# A helical minibinder on a Cytophagales outer membrane β-barrel protein

The binder covers a stretch of β-strands on an outer membrane protein beta-barrel domain-containing protein from Cytophagales. Phenylalanines and aliphatic side chains fill the middle of this surface, with threonines and lysines at one end and a short loop at the other. All structures and binding effects described here are computed, and none has been measured.

Target sequence: MKKILVLLTFVVGLTTTGYSQFIKQGTILGGGSFEFRSHKDGDSDIKRSGVSLMPWAGYLVIDNFVAGALLGVSTGTVKGPSTKFTDTQVMFGPVARYYMDNGLFGHGQFAFGSSKNKQESGGFSSETKSSVSELRLGVGYAARISDTVLFEPVAGFLSESNKDKTSNVKNTESGFFLMAGFTIFFHSTN

Starting binder sequence: MSEEERERLIAEFSAEGTRAIRIGFEMLRAKQAGELTDEKKASYERQIVASRFRLMEIQARLMQ

The predicted pose of the binder on its target:
């Protein structure tokens, strides 16, 4: 509930700024999105934390429509009283965006790659590898803060699937994401 | 790497990301208020670029 309220306030605040964003066909974009979270469950003493960095590059195939690619690197930890799980993921894949005149944009990305997962408990540790795929769909706002730079918060939903390479067990998780980034214009044919 | 170093790097990434977000909103607010001079704009842009580099550096260390 608190994250949803913050998101709604943030989106409403952005849409009331009155900025108009207009990106011409032929522009090359370079950007990077990042995400971080930390949460502790007071009842169970379980702590979850993680960070992601997603550099990407794209091209406006027509006015306001971007097609591109991303590279995603993520690290996460779930720590309990006697057990610790860590994961490191590297993924890549396509990204697409459509920017509207008022600065809002739709954002879609799909990435796949691999994950290394480590479990530590009672002086023992084990390590597994997984195939991973992730879909993110969301809405963002492109605030033009200079001639060449956009500030772009993005929020939405993700679905992530992991398949353990040894057991072939597949798990799918879904949830809400909030990420932020900066995008730089490199070239325009207009 | 040690657990302590990993936790420190994650906290460092989170602090840097929060700072970058704050800079973005500060620039937007200043622009809306007509207070974003050319000098302020250049200063903020340098901070944003530096922040992106630091985030990349922290993540690279986490991948080791």
């Amino acid at each position: 509930m608190k994250k949803i309220l913050v998101l709604l306030t943030f989106v409403v605040g952005l849409t009331t700024t009155g900025y108009s964003q207009f990106i011409k066909q032929g522009t090359i974009l370079g950007g990077g999105s990042f995400e971080f979270r930390s949460h502790k469950d007071g009842d169970s003493d379980i702590k979850r934390s993680g960070v992601s960095l997603m550099p990407w590059a794209g091209y406006l195939v027509i006015d306001n429509f971007v097609a591109g690619a991303l590279l995603g690197v993520s690290t996460g930890t779930v720590k309990g009283p006697s057990t610790k799980f860590t994961d490191t993921q590297v993924m890549f894949g396509p990204v697409a965006r459509y920017y509207m005149d008022n600065g809002l944009f739709g954002h879609g990305q799909f990435a796949f790659g691999s994950s290394k997962n480590k479990q530590e408990s009672g002086g023992f540790s084990s390590e597994t590898k997984s195939s991973v795929s992730e879909l993110r769909l969301g809405v963002g706002y492109a605030a033009r803060i200079s001639d060449t730079v956009l500030f772009e918060p993005v929020a939405g939903f993700l679905s992530e699937s992991n398949k353990d390479k040894t057991s072939n067990v597949k798990n799918t998780e879904s949830g809400f994401f909030l990420m932020a980034g900066f995008t730089i214009f490199f070239h325009s044919t207009n | 790497m040690s657990e302590e170093e990993r936790e420190r790097l994650i906290a460092e990434f989170s602090a840097e990301g929060t700072r970058a977000i704050r800079i973005g909103f500060e620039m937007l607010r200043a622009k809306q208020a007509g207070e974003l001079t050319d000098e302020k704009k250049a200063s903020y842009e340098r901070q944003i670029v530096a922040s992106r580099f630091r985030l990349m550096e922290i993540q690279a260390r986490l991948m080791q």

The 64-residue binder lays two helices across the strands. Each variant is made from, and compared with, the best design so far, called the parent. Residues belong to the binder unless identified as the target's.

## Both helices against the strands

As a variant of the parent, G24->F + K31->Y is a weaker predicted binder. In helix 1, G24 lies just within reach of target I145, F151 and F182, while K31 hydrogen-bonds to the backbone of target R144. The variant cannot be placed reliably on the target. A ring may not fit where glycine sits, although neither swap is tested alone. The starting design remains the parent.

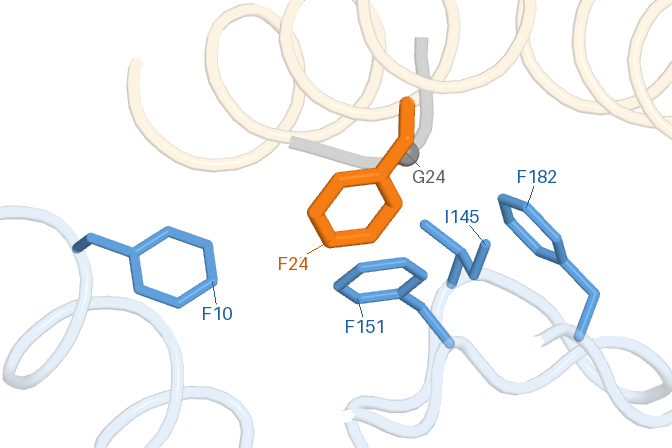
G24->F near target I145, F151 and F182, with the old side chain gray, the new one orange and target residues blue. Each close-up shows one of several predicted models, with close polar atoms joined by dashes; the text goes by what most predictions agree on, which may be fewer bonds.

Once R52->Q is made in helix 2, the binder is predicted to hold the target far more tightly. Arginine only grazes target G31, G32, F182 and I184, and glutamine rests just as lightly against target G32, F34 and F182. The contacts hardly explain so large a gain, which may come from removing a charge from a nonpolar patch. This variant becomes the parent.

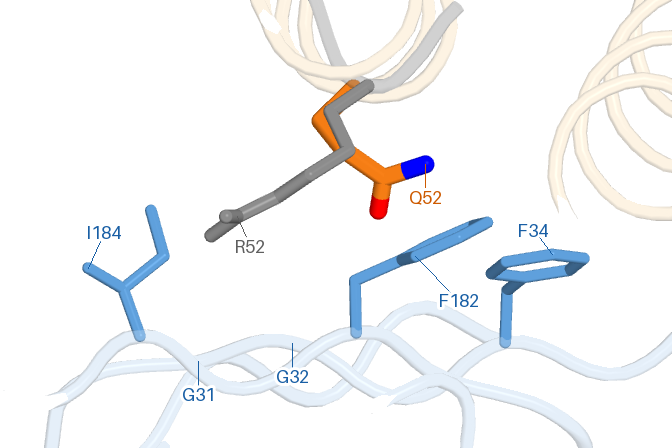
R52->Q near target G31, G32, F34, F182 and I184.

Following I10->V + L55->I, the target is expected to be bound far worse than by the parent. There, I10 skims target S49, V51 and T77, and L55 sits against target F34 and L53. No dependable complex emerges for the variant. Valine's shorter reach or isoleucine's branching near the backbone could spoil the fit, and both swaps are dropped.

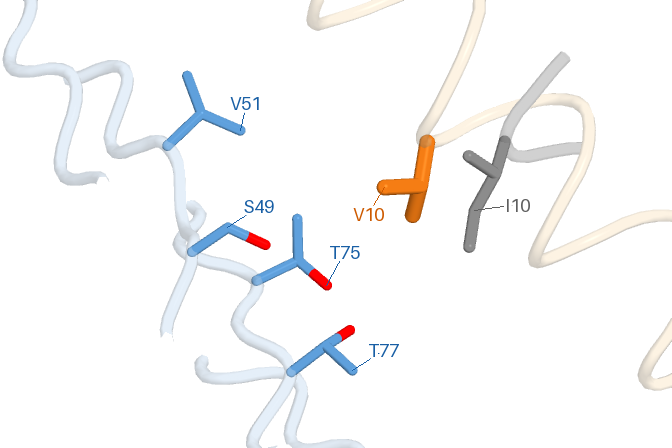
I10->V near target S49, V51, T75 and T77.

Predicted binding improves after I10->F + M63->Q. The new ring lies across target S49, V51, T75, G76 and T77, a shallow patch that isoleucine scarcely reaches. Q63 keeps methionine's contact with target T88 and trades packing on target V73 for a hydrogen bond to target T75, while Q59 loses its bond to the target V73 backbone. Fuller coverage and the new polar contact may both contribute, and both swaps are carried forward.

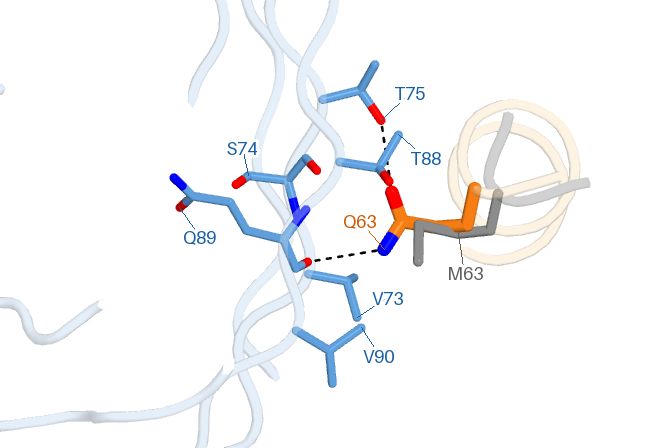
M63->Q near target V73, T75, T88 and V90.

## The target loop and the rim of the site

The E3->D + K31->Y + Q52->F change helps predicted binding. D3 keeps the salt bridge to target K84, loses the one to target K79 and sits near the like-charged target E120. Y31 gives up lysine's backbone hydrogen bond but lies along target loop residues R144, I145 and S146. F52 presses on target G32, L53 and P55, replacing glutamine's light touch, and Q59 gains hydrogen bonds to the target backbone at V51 and V73. The added aromatic packing is a plausible cause, and all three swaps enter the parent.

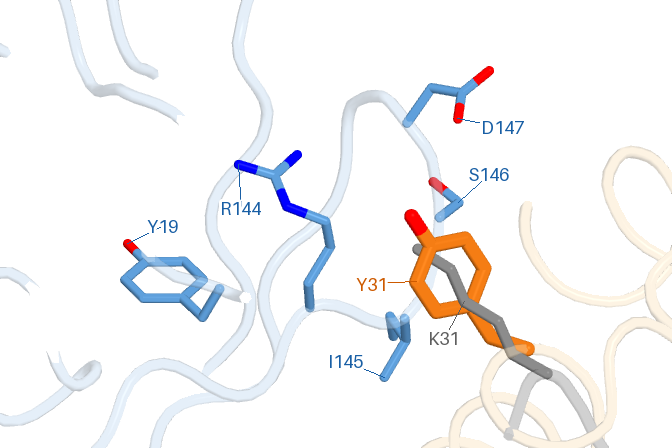
K31->Y near target Y19, R144, I145, S146 and D147.

As a variant of the parent, T18->L is predicted to be about equally effective. Leucine settles against target F36, which threonine only brushes. The extra nonpolar contact brings no evident benefit by itself, so the parent is unchanged.

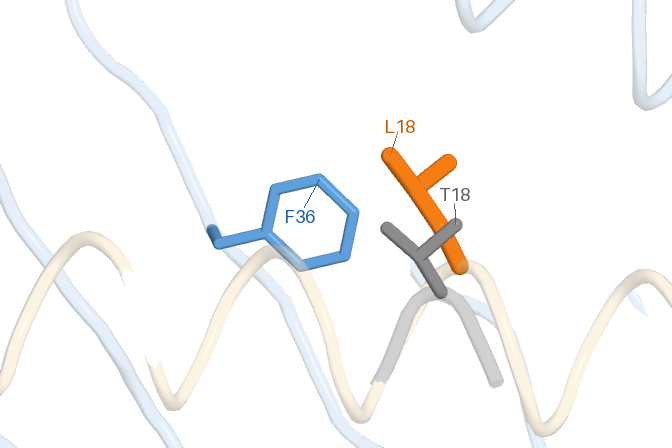
T18->L beside target F36.

With G24->L + Y31->A in place, the binder is expected to hold the target far more loosely. Alanine is too short to reproduce tyrosine's packing along the target loop, and leucine adds bulk facing target I145, F151 and F182. Either could be responsible, but the variant has no trustworthy placement from which to judge. Neither swap is kept.

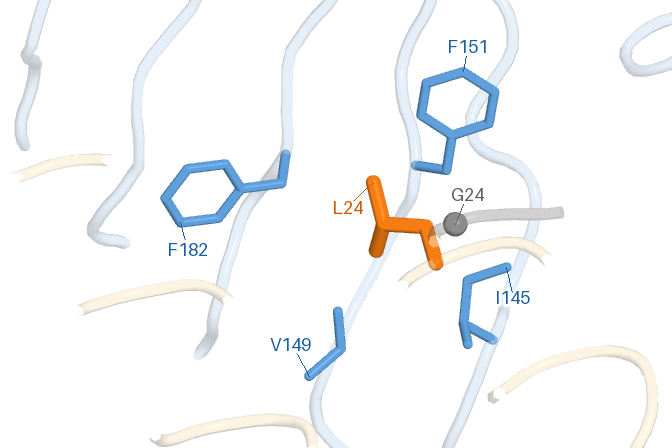
G24->L near target I145, V149, F151 and F182.

Following F10->Y + Y31->F + L55->M, the target is predicted to be bound about as well as by the parent. Y10 preserves the ring's packing and adds hydrogen bonding to target T77, F31 still covers the target loop, and M55 still meets target F34 and L53. Elsewhere, A20 gains contact with target F182 and E7 loses its salt bridge to target K79. Side chains of similar shape appear to serve alike here, and the parent stands.

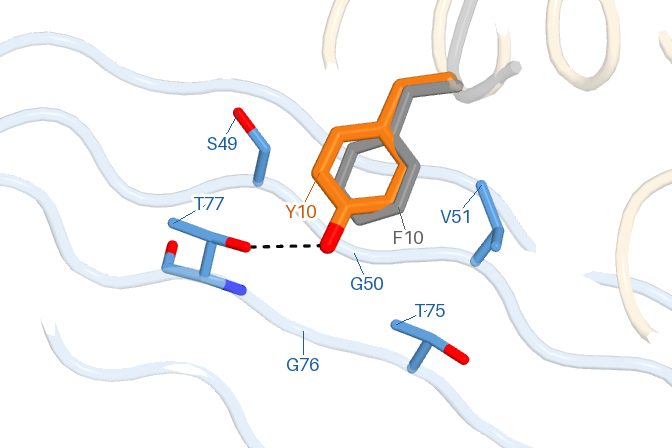
F10->Y near target S49, V51, T75, G76 and T77.

Computed binding deteriorates after Q32->I + E45->T + M56->L. I32 loses glutamine's contact with target T17. T45 loses glutamate's hydrogen bond to target S146 and most of its contact with target V149, whereas L56 meets target L53 as methionine does. The shorter reach at positions 32 and 45 may account for the decline, and the variant is set aside.

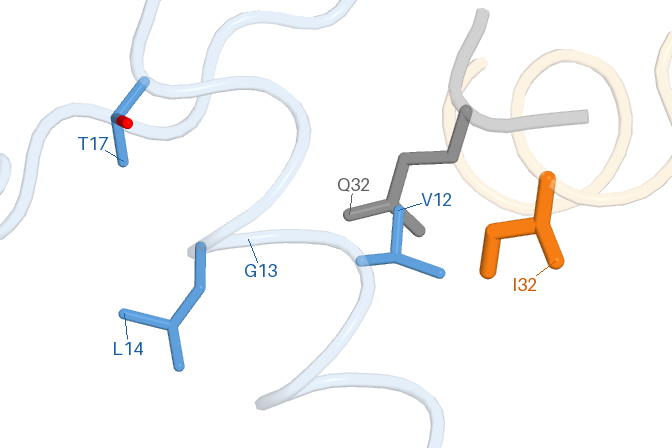
Q32->I near target V12, G13, L14 and T17.

## Helix 1 and the target's phenylalanines

The R6->H + I21->R + G24->A + M27->F change badly hurts predicted binding. In the parent, R6 touches target T86, I21 sits on target F34 and A180, and G24 and M27 face target I145. The variant's position on the target is uncertain. A charge in the nonpolar centre is a likely liability, though crowding at position 24 or 27 could also matter. The parent is retained.

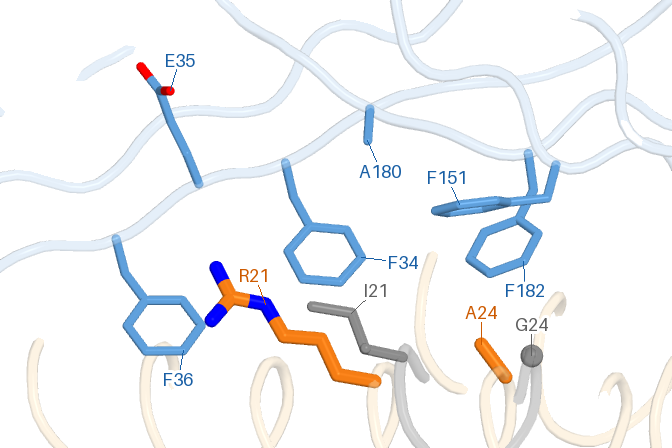
I21->R + G24->A near target F34, F36, F151, A180 and F182.

As a variant of the parent, F25->L is a comparable binder in the prediction. Leucine keeps the contact with target F151 and gives up the one with target F10, which suggests that the latter is dispensable. The swap is not carried forward.

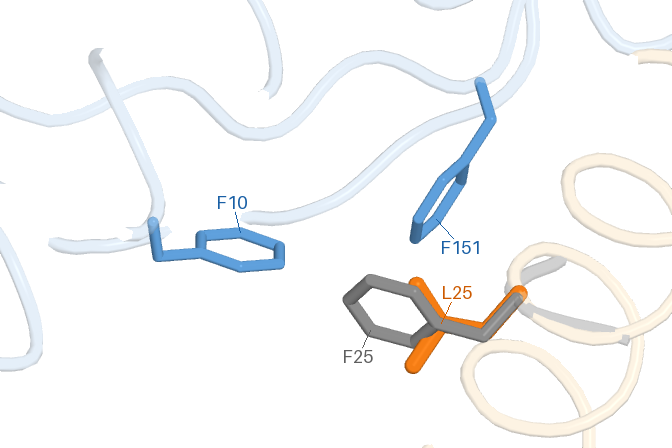
F25->L near target F10 and F151.

Once F13->H + A20->V + F25->I + K41->N is introduced, the modelled binder grips the target much more weakly. H13 keeps target V51 but loses target F34 and F36, and I25 no longer holds any stable contact. V20 adds target F182, and N41 replaces packing on target S146 with hydrogen bonds to target S146 and T148. These gains apparently cannot offset the lost aromatic packing, and the swaps are discarded.

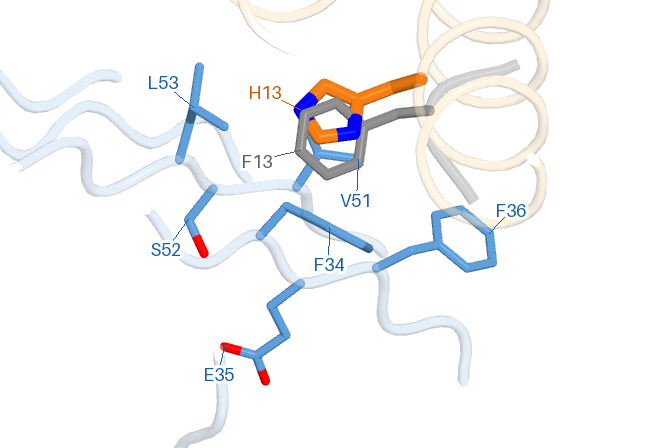
F13->H near target F34, F36, V51 and L53.

Following R6->L + G24->F + F52->S, the target is expected to be bound far less well than by the parent. No reliable arrangement is found, so the explanation is tentative. Serine is unlikely to replace the ring lying on target G32, L53 and P55, phenylalanine may crowd the close approach at position 24, and leucine may alter the contact that R6 makes with target T86. The parent stays.

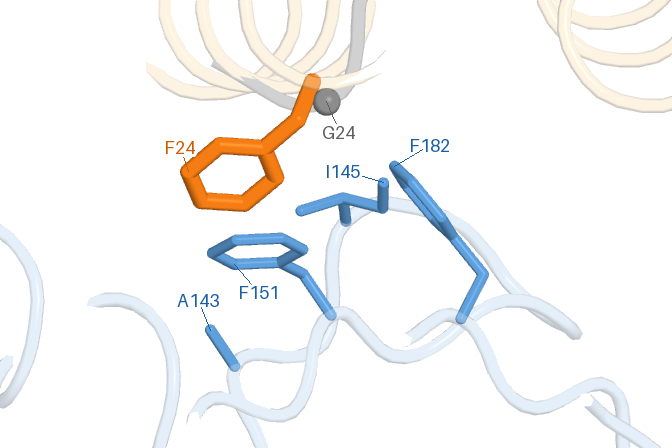
G24->F near target A143, I145, F151 and F182.

Predicted binding deteriorates sharply after E7->K + I21->H. Lysine replaces the acid that pairs with target K79, and histidine puts a polar ring where isoleucine meets target F34 and A180. Charge repulsion and poorer nonpolar packing are both plausible, but the variant yields no credible complex to confirm them. Neither swap is retained.

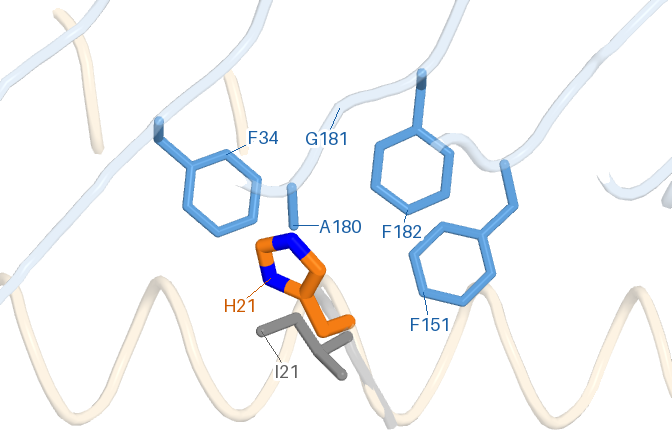
I21->H, laid onto the parent's pose, near target F34, F151, A180 and F182.

## From the threonine patch to the loop

The D3->E + F10->E + Y31->K + F52->R change greatly hurts modelled binding. E3 shifts the salt bridge from target K84 to target K79, and E10 exchanges broad ring packing for a hydrogen bond to target S49. K31 bonds to the target R144 backbone instead of covering the loop, while R52 makes only glancing contact around target G32. Charged side chains seem poor substitutes for these rings, and the parent is kept.

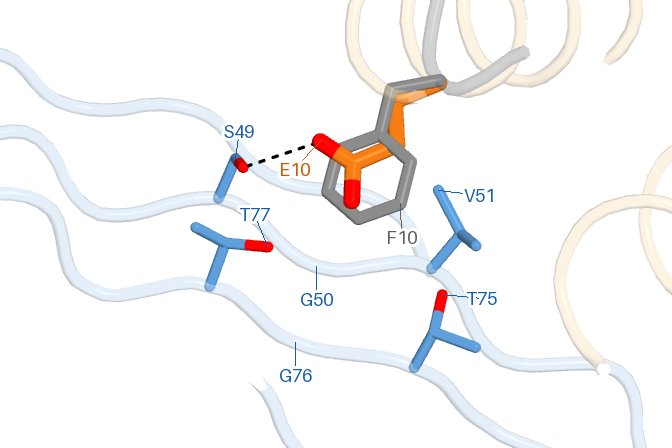
F10->E near target S49, V51, T75, G76 and T77.

As a variant of the parent, F10->L + T18->L + A30->L + K41->R is a stronger predicted binder. Of the ring's former partners, L10 retains only target V51. L18 closes onto target F36, R41 lies against target S146 as lysine does, and position 30 has no lasting target contact before or after. Elsewhere, R6 reaches target T77, I21 reaches target F36 and Y31 hydrogen-bonds to target D147, while F52 loses target P55. The contacts single out no cause, and T18->L alone is neutral, so a small resettling of the helices may be involved. All four swaps pass into the parent.

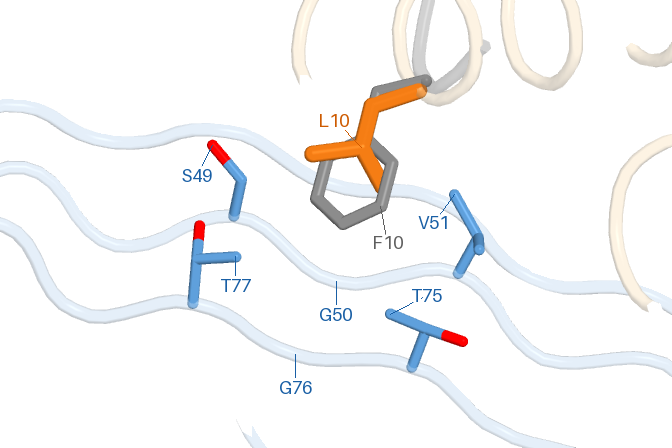
F10->L near target S49, V51, T75, G76 and T77.

With L28->W + F52->T + L62->D in place, the binder is predicted to hold the target far more loosely. In the parent, L28 fits against target A143 and I145, F52 against target G32, F34 and L53, and L62 against target T75. The variant has no well-defined binding position. Tryptophan may be too large, threonine too small or aspartate too polar, and none is kept.

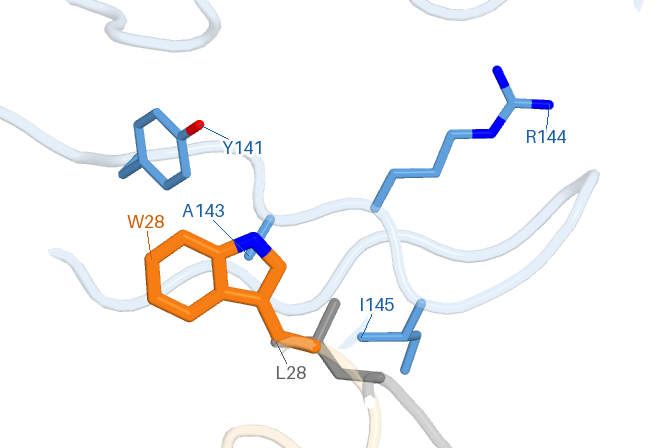
L28->W near target Y141, A143, R144 and I145.

Following R6->D + M27->L + Y31->I, the target is expected to be bound worse than by the parent. D6 trades arginine's packing on target T77 and T86 for a salt bridge to target K84, and D3 gains one to target K79. L27 still meets target I145. I31 also keeps target I145 but loses target R144, S146 and the hydrogen bond to target D147. The new ion pairs apparently do not repay the lost contacts, and the parent is unchanged.

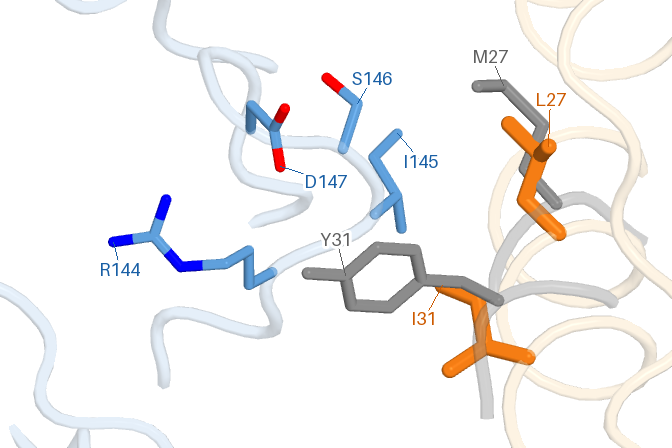
Y31->I + M27->L near target R144, I145, S146 and D147.

## The interface as a whole

The best design overall is the F10->L + T18->L + A30->L + K41->R variant. It differs from the start by E3->D + I10->L + T18->L + A30->L + K31->Y + K41->R + R52->F + M63->Q, and is predicted to bind far better, through a confidently modelled interface.

Final binder sequence: MSDEERERLLAEFSAEGLRAIRIGFEMLRLYQAGELTDEKRASYERQIVASFFRLMEIQARLQQ

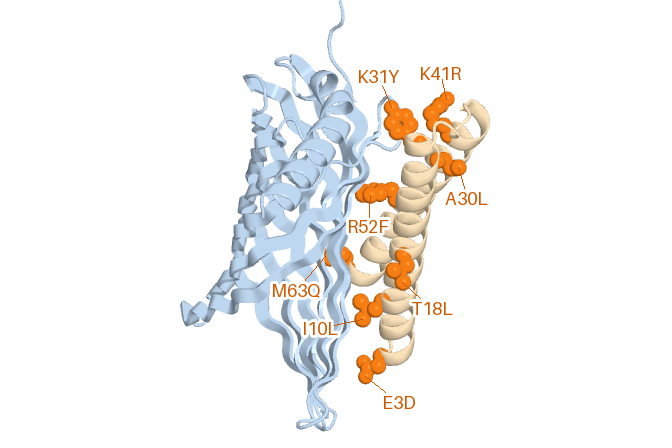
The whole final complex, with the target pale blue, the binder pale orange and side chains that differ from the start as orange spheres.

The predictions favor a continuous nonpolar face over target F34, F36, V51, L53 and F182, supplied by binder F13, A20, I21, I48, F52, L55 and M56. The clearest evidence concerns position 52, where replacing arginine with glutamine alone gives a large predicted gain. Phenylalanine there accompanies a further gain, whereas serine and threonine appear only in much weaker combinations. Position 10 accommodates leucine or an aromatic ring, and position 25 accepts phenylalanine or leucine.

At the target loop, the favored designs have an aromatic residue at position 31, M27 and L28 against target I145, and E45 bonded to target S146. At the opposite end, acids at positions 3 and 7 meet the target's lysines, and Q59 and Q63 hydrogen-bond to the target backbone.

The predictions argue against charged or polar replacements at positions 10, 13 and 21, and against giving up packing for extra salt bridges or hydrogen bonds. They also favor keeping glycine at position 24, since no variant with a side chain there is placed reliably. These cautions rest on swaps made in combination, so each remains an inference.